# Reading an antibody interface on a NIPSNAP-domain protein, swap by swap

## The target and its site

The target is a NIPSNAP domain-containing protein from an unclassified member of the Chloroflexota, a bacterial phylum. The sequence here may be only one domain of it.

Target sequence: MATAVAPERRTETTSLDDERPWTLGSVWAVDFIRVKEGQDIEYARRLADTWKKMLDEQTKQGVVLSYKILTGMPSSRDDFTHLLMIEFPNYAALDQREKFDSSVKKVFGSLENVQEMFRKRQEVREAIGSRLMREVRFKER

The binder is an antibody Fv, a heavy variable domain (H:) paired with a light one (L:). Residues are numbered sequentially along each chain, so the numbers don't follow an antibody scheme.

Starting sequences: VH: QVQLQESGPGLVKPSETLSLTCAVSGHGFFGDYVLGWIRQPPGRGLEWIGSILFYVPYLTNPSLKSRATISVDTSKNQFSLKLNSVTAADTAVYYCARNHDKSFAFAYWGQGTLVTVSS VL: DIQLTQSPSFLSASVGDRVTIICRASQGIKDYLAWYQQKPGKAPKLLIYAADKLQSGVPSRFSGSGSGTEFTLTISSLQPEDFATYYCQQYKGLPWTFGQGTKVEIK

A model of the two together, with the target as the first chain:
Amino acid sequence: MATAVAPERRTETTSLDDERPWTLGSVWAVDFIRVKEGQDIEYARRLADTWKKMLDEQTKQGVVLSYKILTGMPSSRDDFTHLLMIEFPNYAALDQREKFDSSVKKVFGSLENVQEMFRKRQEVREAIGSRLMREVRFKER
Amino acid sequence: QVQLQESGPGLVKPSETLSLTCAVSGHGFFGDYVLGWIRQPPGRGLEWIGSILFYVPYLTNPSLKSRATISVDTSKNQFSLKLNSVTAADTAVYYCARNHDKSFAFAYWGQGTLVTVSS
Amino acid sequence: DIQLTQSPSFLSASVGDRVTIICRASQGIKDYLAWYQQKPGKAPKLLIYAADKLQSGVPSRFSGSGSGTEFTLTISSLQPEDFATYYCQQYKGLPWTFGQGTKVEIK
């Protein structure tokens, strides 16, 4: 039963998903960061104290699948130096309010501490951009 | 540069649900950012309704506690407000906003949308 | 709840005047305070964050000062386009709250 031709007798068919050579996988939050000159070690320490602890807790609770930090030589002085990447199983994982509230309390204790962490990060880096992205995988065959 | 735009019905009947959506464009929709809903009754001051803080959690003004729901559609870069059981006291201009790059102060605002609660 | 009280609620001034608006918090909020300008029919515009830091693109005649419980917004030389309502806002504690506003009229 081909949808090919005259089709319209077989109307429903073609969604872009059916035609694509890949399927959709995890959702990735990707932050594009320019770390200020001379601040790489300090930024790494601040991430280890806050970002990593938060994500380790959210991984335990099943909200986060994995996380990565990539570093590299920027294409120009104005470009990013770091990618902070967080893998979620799907978009719905981003709506787990109770688990996030528990993680915030456990890691930071208070909203004021979250604000201080945010402020301290901005001292050593500039956030250039942020995107949610969807992993794709080639279909077998 | 972040841009925000509210949308939704401008007229809602008493006891029904007010439903608004904010479309966010440009860089910085996600990450370490705060997205909020703020309202302003005509001729009155500003009231914070609630916010999304980092990766999903909703913070809601206790005065609106069980009536307000904030949700996210991350595939569309949108977040929404639903306010149940509205009365004339909920008539206001509703704004969505995002925080400043260096603080939780709201630096980026939508243009606002008036919602009138009237039979 | 942390209440913010602005003074004065209303003021009238001439172009070129130095204008001072005070925001008082019912409890200490460190420097977690913002100032906004709002013109009729428009969204609020951020002027000052962290009590004393000028937002990008805001004219340098605007400045903020203070910490803890008392904060000041100053316009060093009032311009015709500064006719607006000004709000302070605290973001130290939930619920986040705004002052009642100060309406500035230009004579």

The site combines two surfaces. One is helical, with oily residues such as target Leu111, Val114 and Phe118 set among charged ones such as target Glu112 and Arg119. The other is a strand running roughly from target Arg125 to Leu132, with target Asp31 nearby. Everything below, structures and verdicts alike, is computed; nothing has been measured at the bench.

Each mutant is compared with the working design, meaning the best version so far.

## The helical face: CDR-H3 meets the light chain

The first mutant pairs H:phenylalanine 104 to tyrosine with L:tyrosine 32 to aspartate. H:Phe104, in CDR-H3, packs against target Val114, Gln115 and Phe118. L:Tyr32, in CDR-L1, lies on target Glu112 and Gln115 and hydrogen-bonds to Glu116. The pair is strongly disfavored by the calculation, and the working design stays as it was. The model settles on no pose it trusts, so there are no new contacts to read. A plausible factor is charge: the L:Asp32 swap puts a negative group where target Glu112 and Glu116 are already negative.

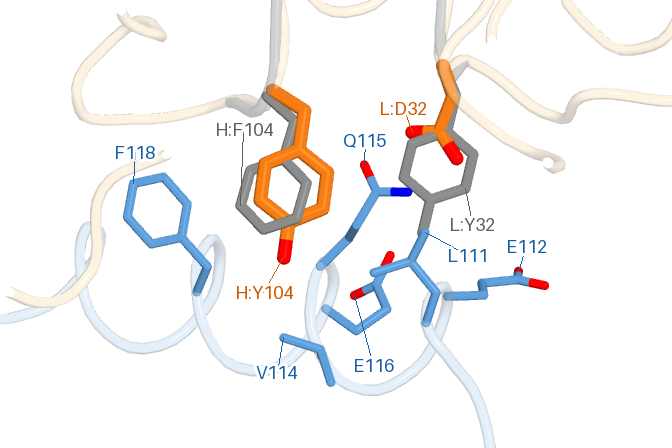
H:Phe104 to tyrosine and L:Tyr32 to aspartate, with the old side chains in gray, the new ones in orange, and target residues including Glu112, Glu116 and Phe118 in blue. Each close-up shows one of several predicted models, with close polar atoms joined by dashes; only those that persist from model to model count as bonds in the text.

The next mutant carries H:valine 56 to leucine and H:lysine 102 to serine. H:Val56, in CDR-H2, only grazes target Leu94, Gln96 and Arg97, while H:Lys102, in CDR-H3, rests on target Gln122. This combination is favored by the calculation, so both swaps are carried forward. H:Leu56 now packs on target Val104 and Leu111. H:Ser102 pairs backbone to backbone with target Arg119 and hydrogen-bonds to Gln122. The longer, oily leucine probably suits its oily neighbors, though the two swaps are not separated.

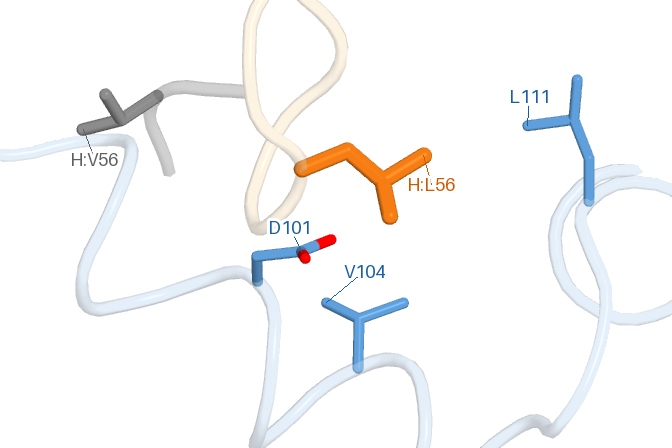
H:Val56 to leucine, shown with target Asp101, Val104 and Leu111.

Now the light chain changes twice: L:tyrosine 32 to threonine and L:lysine 92 to isoleucine. In the working design L:Tyr32 hydrogen-bonds to target Glu112 and Glu116, and L:Lys92, in CDR-L3, forms a salt bridge with Glu112. The calculation disfavors this mutant, and neither swap is kept. The binder shifts, L:Thr32 packs on target Arg119, and L:Ile92 sits against Glu116 and Arg119. Isoleucine cannot replace lysine's positive charge beside Glu112, which may be part of the cost.

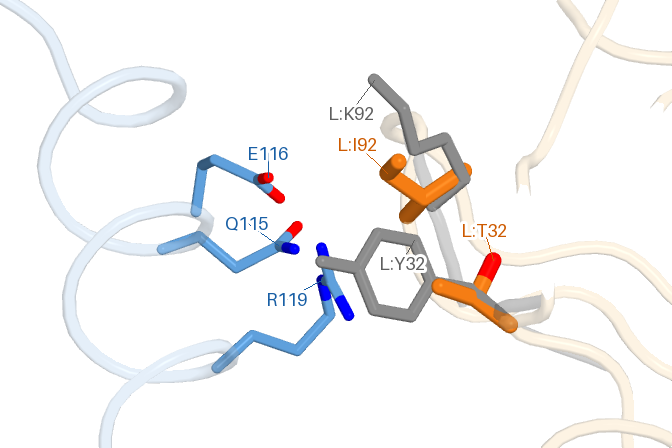
L:Tyr32 to threonine and L:Lys92 to isoleucine, shown with target Gln115, Glu116 and Arg119.

## CDR-H2 and CDR-H3 side by side

Another mutant combines H:leucine 53 to glutamate and H:aspartate 101 to threonine. H:Leu53 has only slight contact with target Arg97 and Leu111. H:Asp101 forms salt bridges with target Arg121 and Arg125. The result is strongly disfavored by the calculation, leaving the working design unchanged. In a shifted pose, H:Thr101 gains a backbone pairing with target Ala127 and packs on Glu126, and the backbone of H:Glu53 bonds to Arg97. Threonine has no charge to offer the two arginines, a likely contributor to the loss.

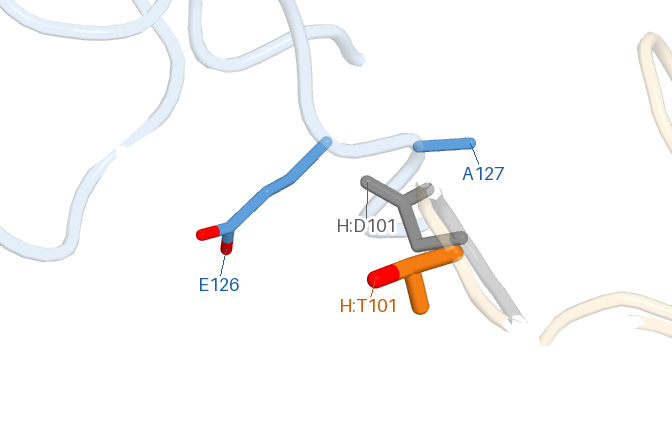
H:Asp101 to threonine, shown with target Glu126 and Ala127.

Here the swaps are H:phenylalanine 54 to leucine and H:serine 102 to asparagine. H:Phe54 merely brushes target Arg97, whereas H:Ser102 has its backbone pairing with Arg119 and its bond to Gln122. Again the mutant is strongly disfavored by the calculation, and it is dropped. The model gives no trustworthy pose, so the contacts cannot say which swap matters or why.

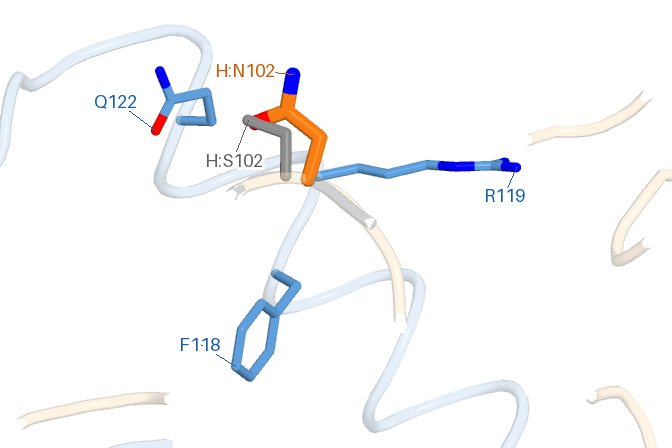
H:Ser102 to asparagine, shown with target Phe118, Arg119 and Gln122.

H:phenylalanine 104 to threonine comes together with L:tyrosine 91 to histidine. H:Phe104 now packs on target Leu111, Val114, Gln115 and Phe118; L:Tyr91, in CDR-L3, packs on Gln115. This mutant is disfavored by the calculation, and the working design stands. H:Thr104 keeps Phe118 and Gln115, adding a hydrogen bond to the latter, but loses Leu111 and Val114. L:His91 touches Gln115 through its backbone. Threonine is smaller and more polar than phenylalanine, which probably weakens the oily contact.

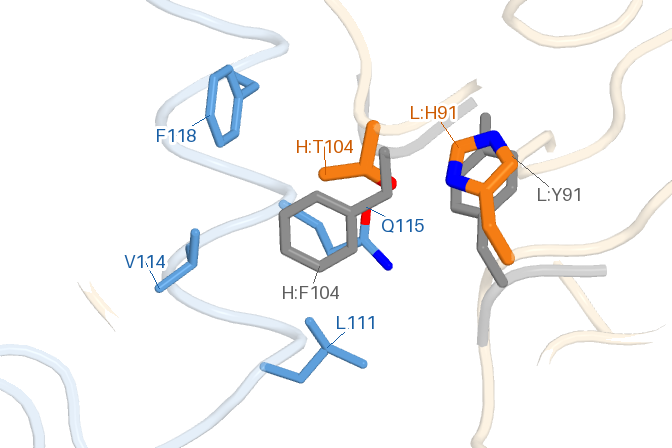
H:Phe104 to threonine and L:Tyr91 to histidine, shown with target Leu111, Val114, Gln115 and Phe118.

The following mutant has H:tyrosine 58 to threonine and L:tyrosine 32 to isoleucine. H:Tyr58, in CDR-H2, has no steady target contact, while L:Tyr32 still bonds to target Glu112 and Glu116. Both swaps join the working design, because the pair is favored by the calculation. The pose shifts: the backbone of H:Thr58 bonds to target Asp101, and L:Ile32 packs on Arg119. The threonine tried earlier at L:32 reaches the same arginine, so that contact alone does not explain the gain.

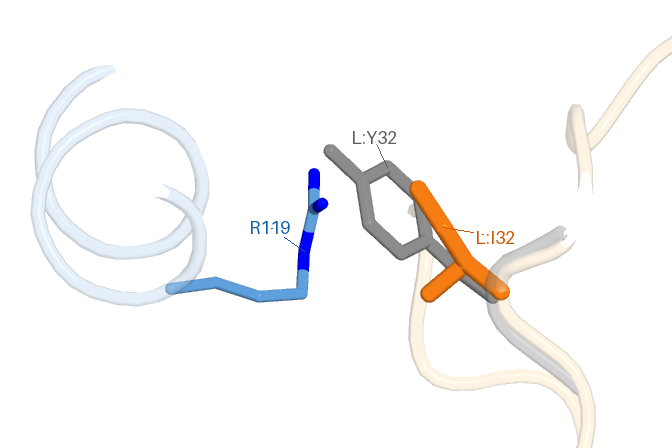
L:Tyr32 to isoleucine, shown with target Arg119.

Next come H:proline 57 to glycine and H:phenylalanine 104 to leucine. H:Pro57 packs on target Asp101, Val104 and Leu111, and H:Phe104 on Gln115, Phe118, Arg119 and Gln122. The calculation favors the change, and both swaps are carried forward. The backbone of H:Gly57 now bonds to target Arg97, while H:Leu104 keeps Phe118 and Arg119. Leucine is smaller than phenylalanine yet still oily, which may suit the spot, but the glycine could matter just as much.

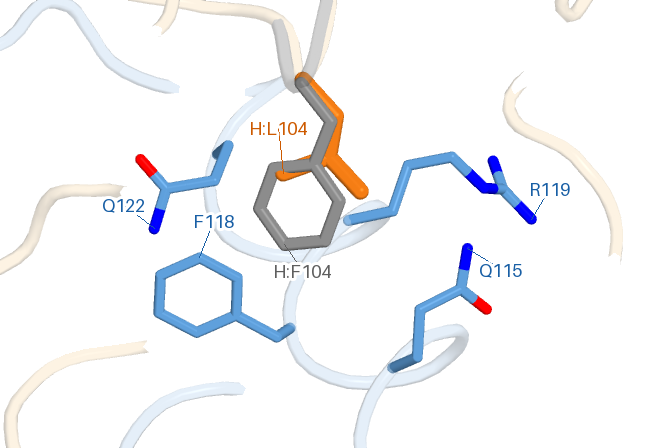
H:Phe104 to leucine, shown with target Gln115, Phe118, Arg119 and Gln122.

## CDR-H1, CDR-H3 and the strand edge

H:glycine 28 to serine is now joined by H:leucine 104 to phenylalanine, which restores the earlier residue. H:Gly28, in CDR-H1, barely reaches target Ser130; H:Leu104 packs on Phe118 and Arg119. The mutant is strongly disfavored by the calculation, so leucine stays at H:104 and glycine at H:28. On paper H:Ser28 gains, its side chain bonding to the backbone of target Ser130 and Arg131. H:Phe104 trades Arg119 for Gln115. The contacts do not account for so large a loss.

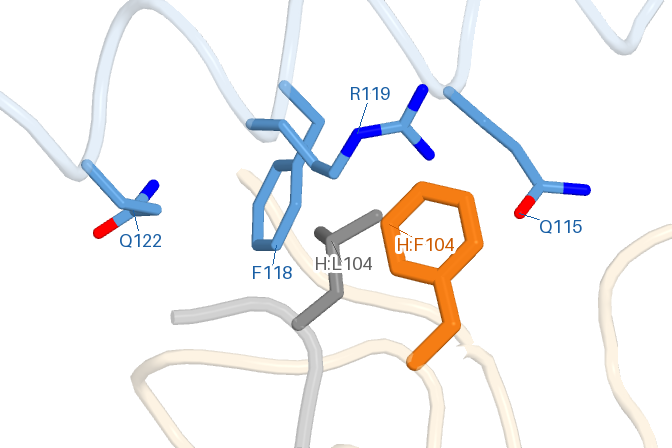
H:Leu104 to phenylalanine, shown with target Gln115, Phe118, Arg119 and Gln122.

Two charged residues arrive together in H:tyrosine 55 to arginine and H:serine 103 to glutamate. H:Tyr55, in CDR-H2, hydrogen-bonds to target Asp31 and packs on Ile86, while H:Ser103 is only near Gln122. This one is disfavored by the calculation and goes no further. Yet H:Arg55 forms a salt bridge with target Asp31, and H:Glu103 forms another with Arg119. The pose shifts, and the contact list does not show why two apparently sensible charge pairs fail to pay off.

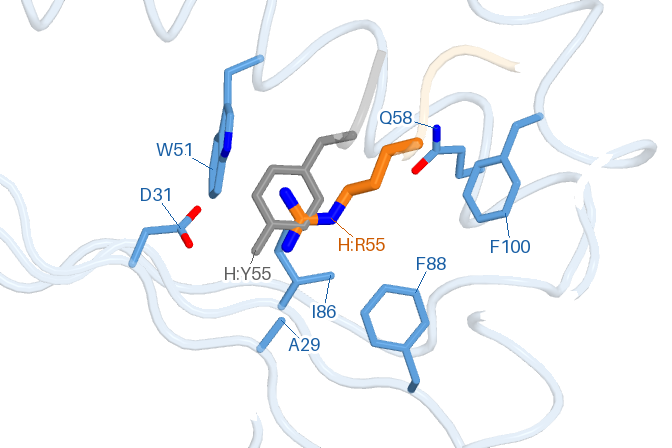
H:Tyr55 to arginine, shown with target residues including Asp31, Gln58, Ile86 and Phe100.

H:aspartate 101 to tryptophan is paired with H:leucine 104 to valine. In the working design H:Asp101 pairs backbone to backbone with target Ala127, bonds to Arg125 through its own backbone, and packs on Glu126. H:Leu104 covers Phe118 and Arg119. The combination is strongly disfavored by the calculation, and the working design is kept. H:Trp101 retains Glu126 but loses the Ala127 pairing, and H:Val104 reaches only Phe118. Losing a negative charge close to target Arg125 is a reasonable suspect.

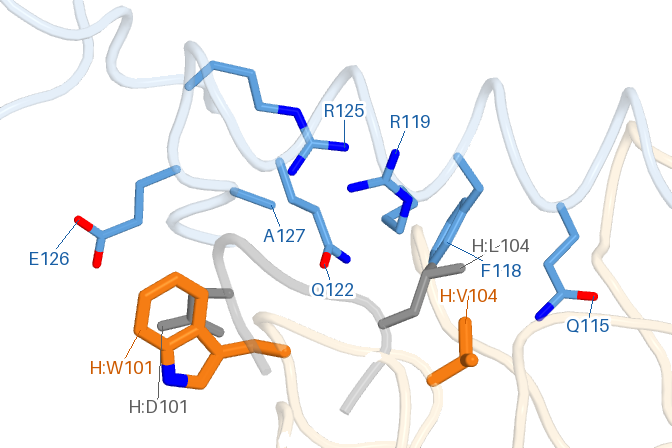
H:Asp101 to tryptophan and H:Leu104 to valine, shown with target residues including Phe118, Arg119, Arg125 and Ala127.

In CDR-H1, H:aspartate 32 to leucine is tried along with L:leucine 94 to isoleucine. H:Asp32 forms salt bridges with target Arg121 and Arg125. L:Leu94 packs on Leu111, Glu112 and Gln115. The calculation disfavors the pair, and neither swap is retained. H:Leu32 packs on target Asp31, Ile33 and Ala127 instead, and L:Ile94 gives up Gln115. An oily side chain cannot answer two arginines, which probably explains part of the drop.

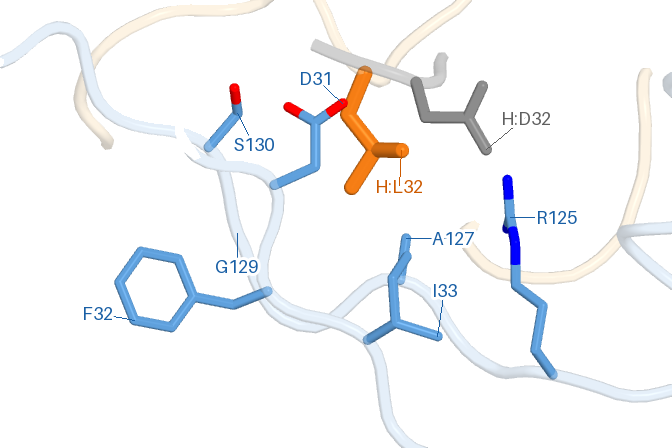
H:Asp32 to leucine, shown with target residues including Asp31, Ile33, Arg125 and Ala127.

H:tyrosine 55 to glutamine appears with H:serine 102 to threonine. H:Tyr55 still holds target Asp31 and Ile86, and H:Ser102 now packs on Glu126. The outcome is disfavored by the calculation, with no change to the working design. H:Gln55 keeps Ile86 but loses Asp31, even as H:Thr102 gains hydrogen bonds to Lys36 and to the backbone of Gln122 and Arg125. Glutamine lacks tyrosine's aromatic ring, a possible reason.

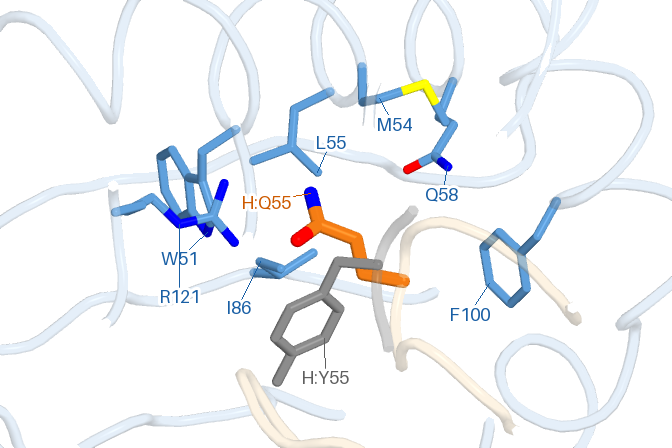
H:Tyr55 to glutamine, shown with target residues including Trp51, Gln58, Ile86 and Phe100.

H:serine 102 to arginine is combined with L:tyrosine 91 to glutamine. H:Ser102 packs on target Glu126, and L:Tyr91 now lies on Arg119. This mutant, too, is disfavored by the calculation and set aside. H:Arg102 forms a salt bridge with Glu126 but also sits near the like-charged Lys36, which may offset the benefit. L:Gln91 exchanges Arg119 for a backbone bond to Gln115.

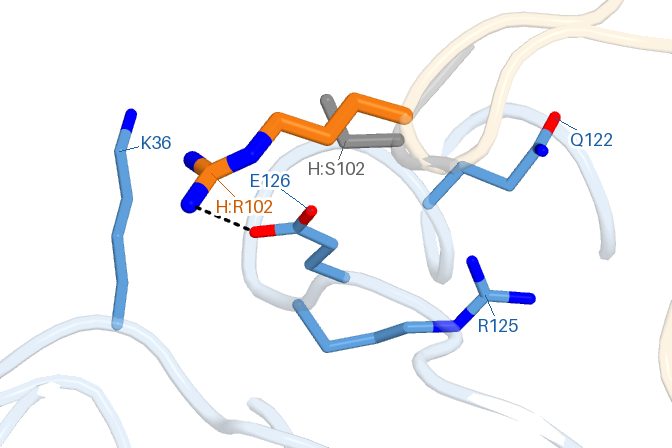
H:Ser102 to arginine, shown with target Lys36, Gln122, Arg125 and Glu126.

H:tyrosine 55 to tryptophan comes with H:aspartate 101 to isoleucine. The old residues are the familiar ones: H:Tyr55 on target Asp31 and Ile86, H:Asp101 on Arg125, Glu126 and Ala127. The calculation strongly disfavors this mutant, and the working design remains in place. H:Trp55 packs on Ala29, Phe88 and Phe100 but loses the Asp31 bond. H:Ile101 moves to Phe118, abandoning the strand. As with tryptophan at H:101, the missing negative charge near Arg125 fits the result.

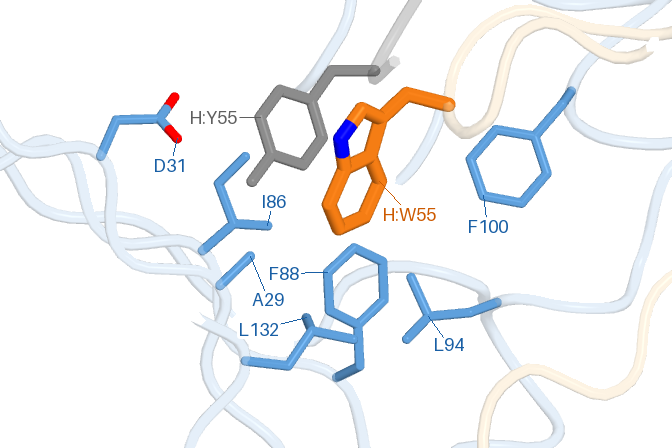
H:Tyr55 to tryptophan, shown with target residues including Ala29, Asp31, Phe88 and Phe100.

## What this target wants from a binder

The overall best is therefore the version with H:Leu56, H:Gly57, H:Thr58, H:Ser102, H:Leu104 and L:Ile32. It is strongly favored by the calculation over the starting design.

Final sequences: VH: QVQLQESGPGLVKPSETLSLTCAVSGHGFFGDYVLGWIRQPPGRGLEWIGSILFYLGTLTNPSLKSRATISVDTSKNQFSLKLNSVTAADTAVYYCARNHDSSLAFAYWGQGTLVTVSS VL: DIQLTQSPSFLSASVGDRVTIICRASQGIKDILAWYQQKPGKAPKLLIYAADKLQSGVPSRFSGSGSGTEFTLTISSLQPEDFATYYCQQYKGLPWTFGQGTKVEIK

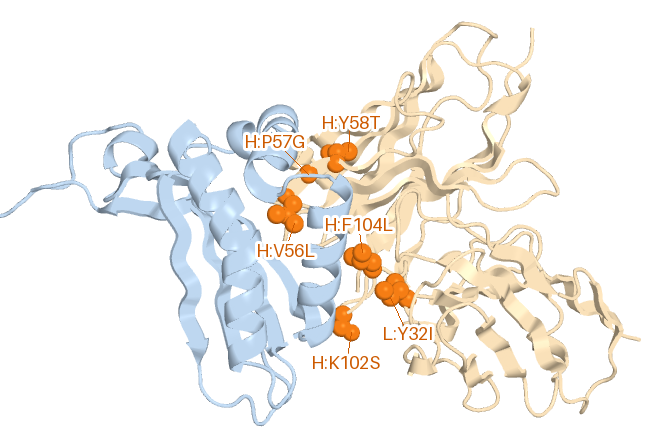
The whole final complex, with the target in pale blue, the binder in pale orange, and the side chains that differ from the start as orange spheres.

The predictions favor acids facing the target's arginines. Keep aspartate at H:101, where threonine, tryptophan and isoleucine all do much worse, and at H:32, where leucine does worse. Each of those swaps had a partner, so the evidence is consistent rather than isolated.

On the helical face, they favor compact, oily side chains. Leucine at H:56 reaches target Met54, Phe108, Val114 and Phe118 in the final model. Leucine also looks best at H:104, ahead of phenylalanine, threonine and valine, again always in combination. At L:32, isoleucine fares better than tyrosine, while threonine and especially aspartate fare worse in their pairs; avoid an acid near target Glu112 and Glu116.

Tyrosine is the safest choice at H:55, combining a ring with a hydrogen bond to target Asp31; arginine, glutamine and tryptophan all lose ground. Serine is preferred at H:102, since asparagine, threonine and arginine come out behind it. Glycine at H:57 and threonine at H:58 belong to favored pairs, but their own shares are unknown.

Finally, be wary of adding polar contacts for their own sake. Several disfavored mutants gain hydrogen bonds or salt bridges, so a longer contact list is no guarantee of better predicted binding here.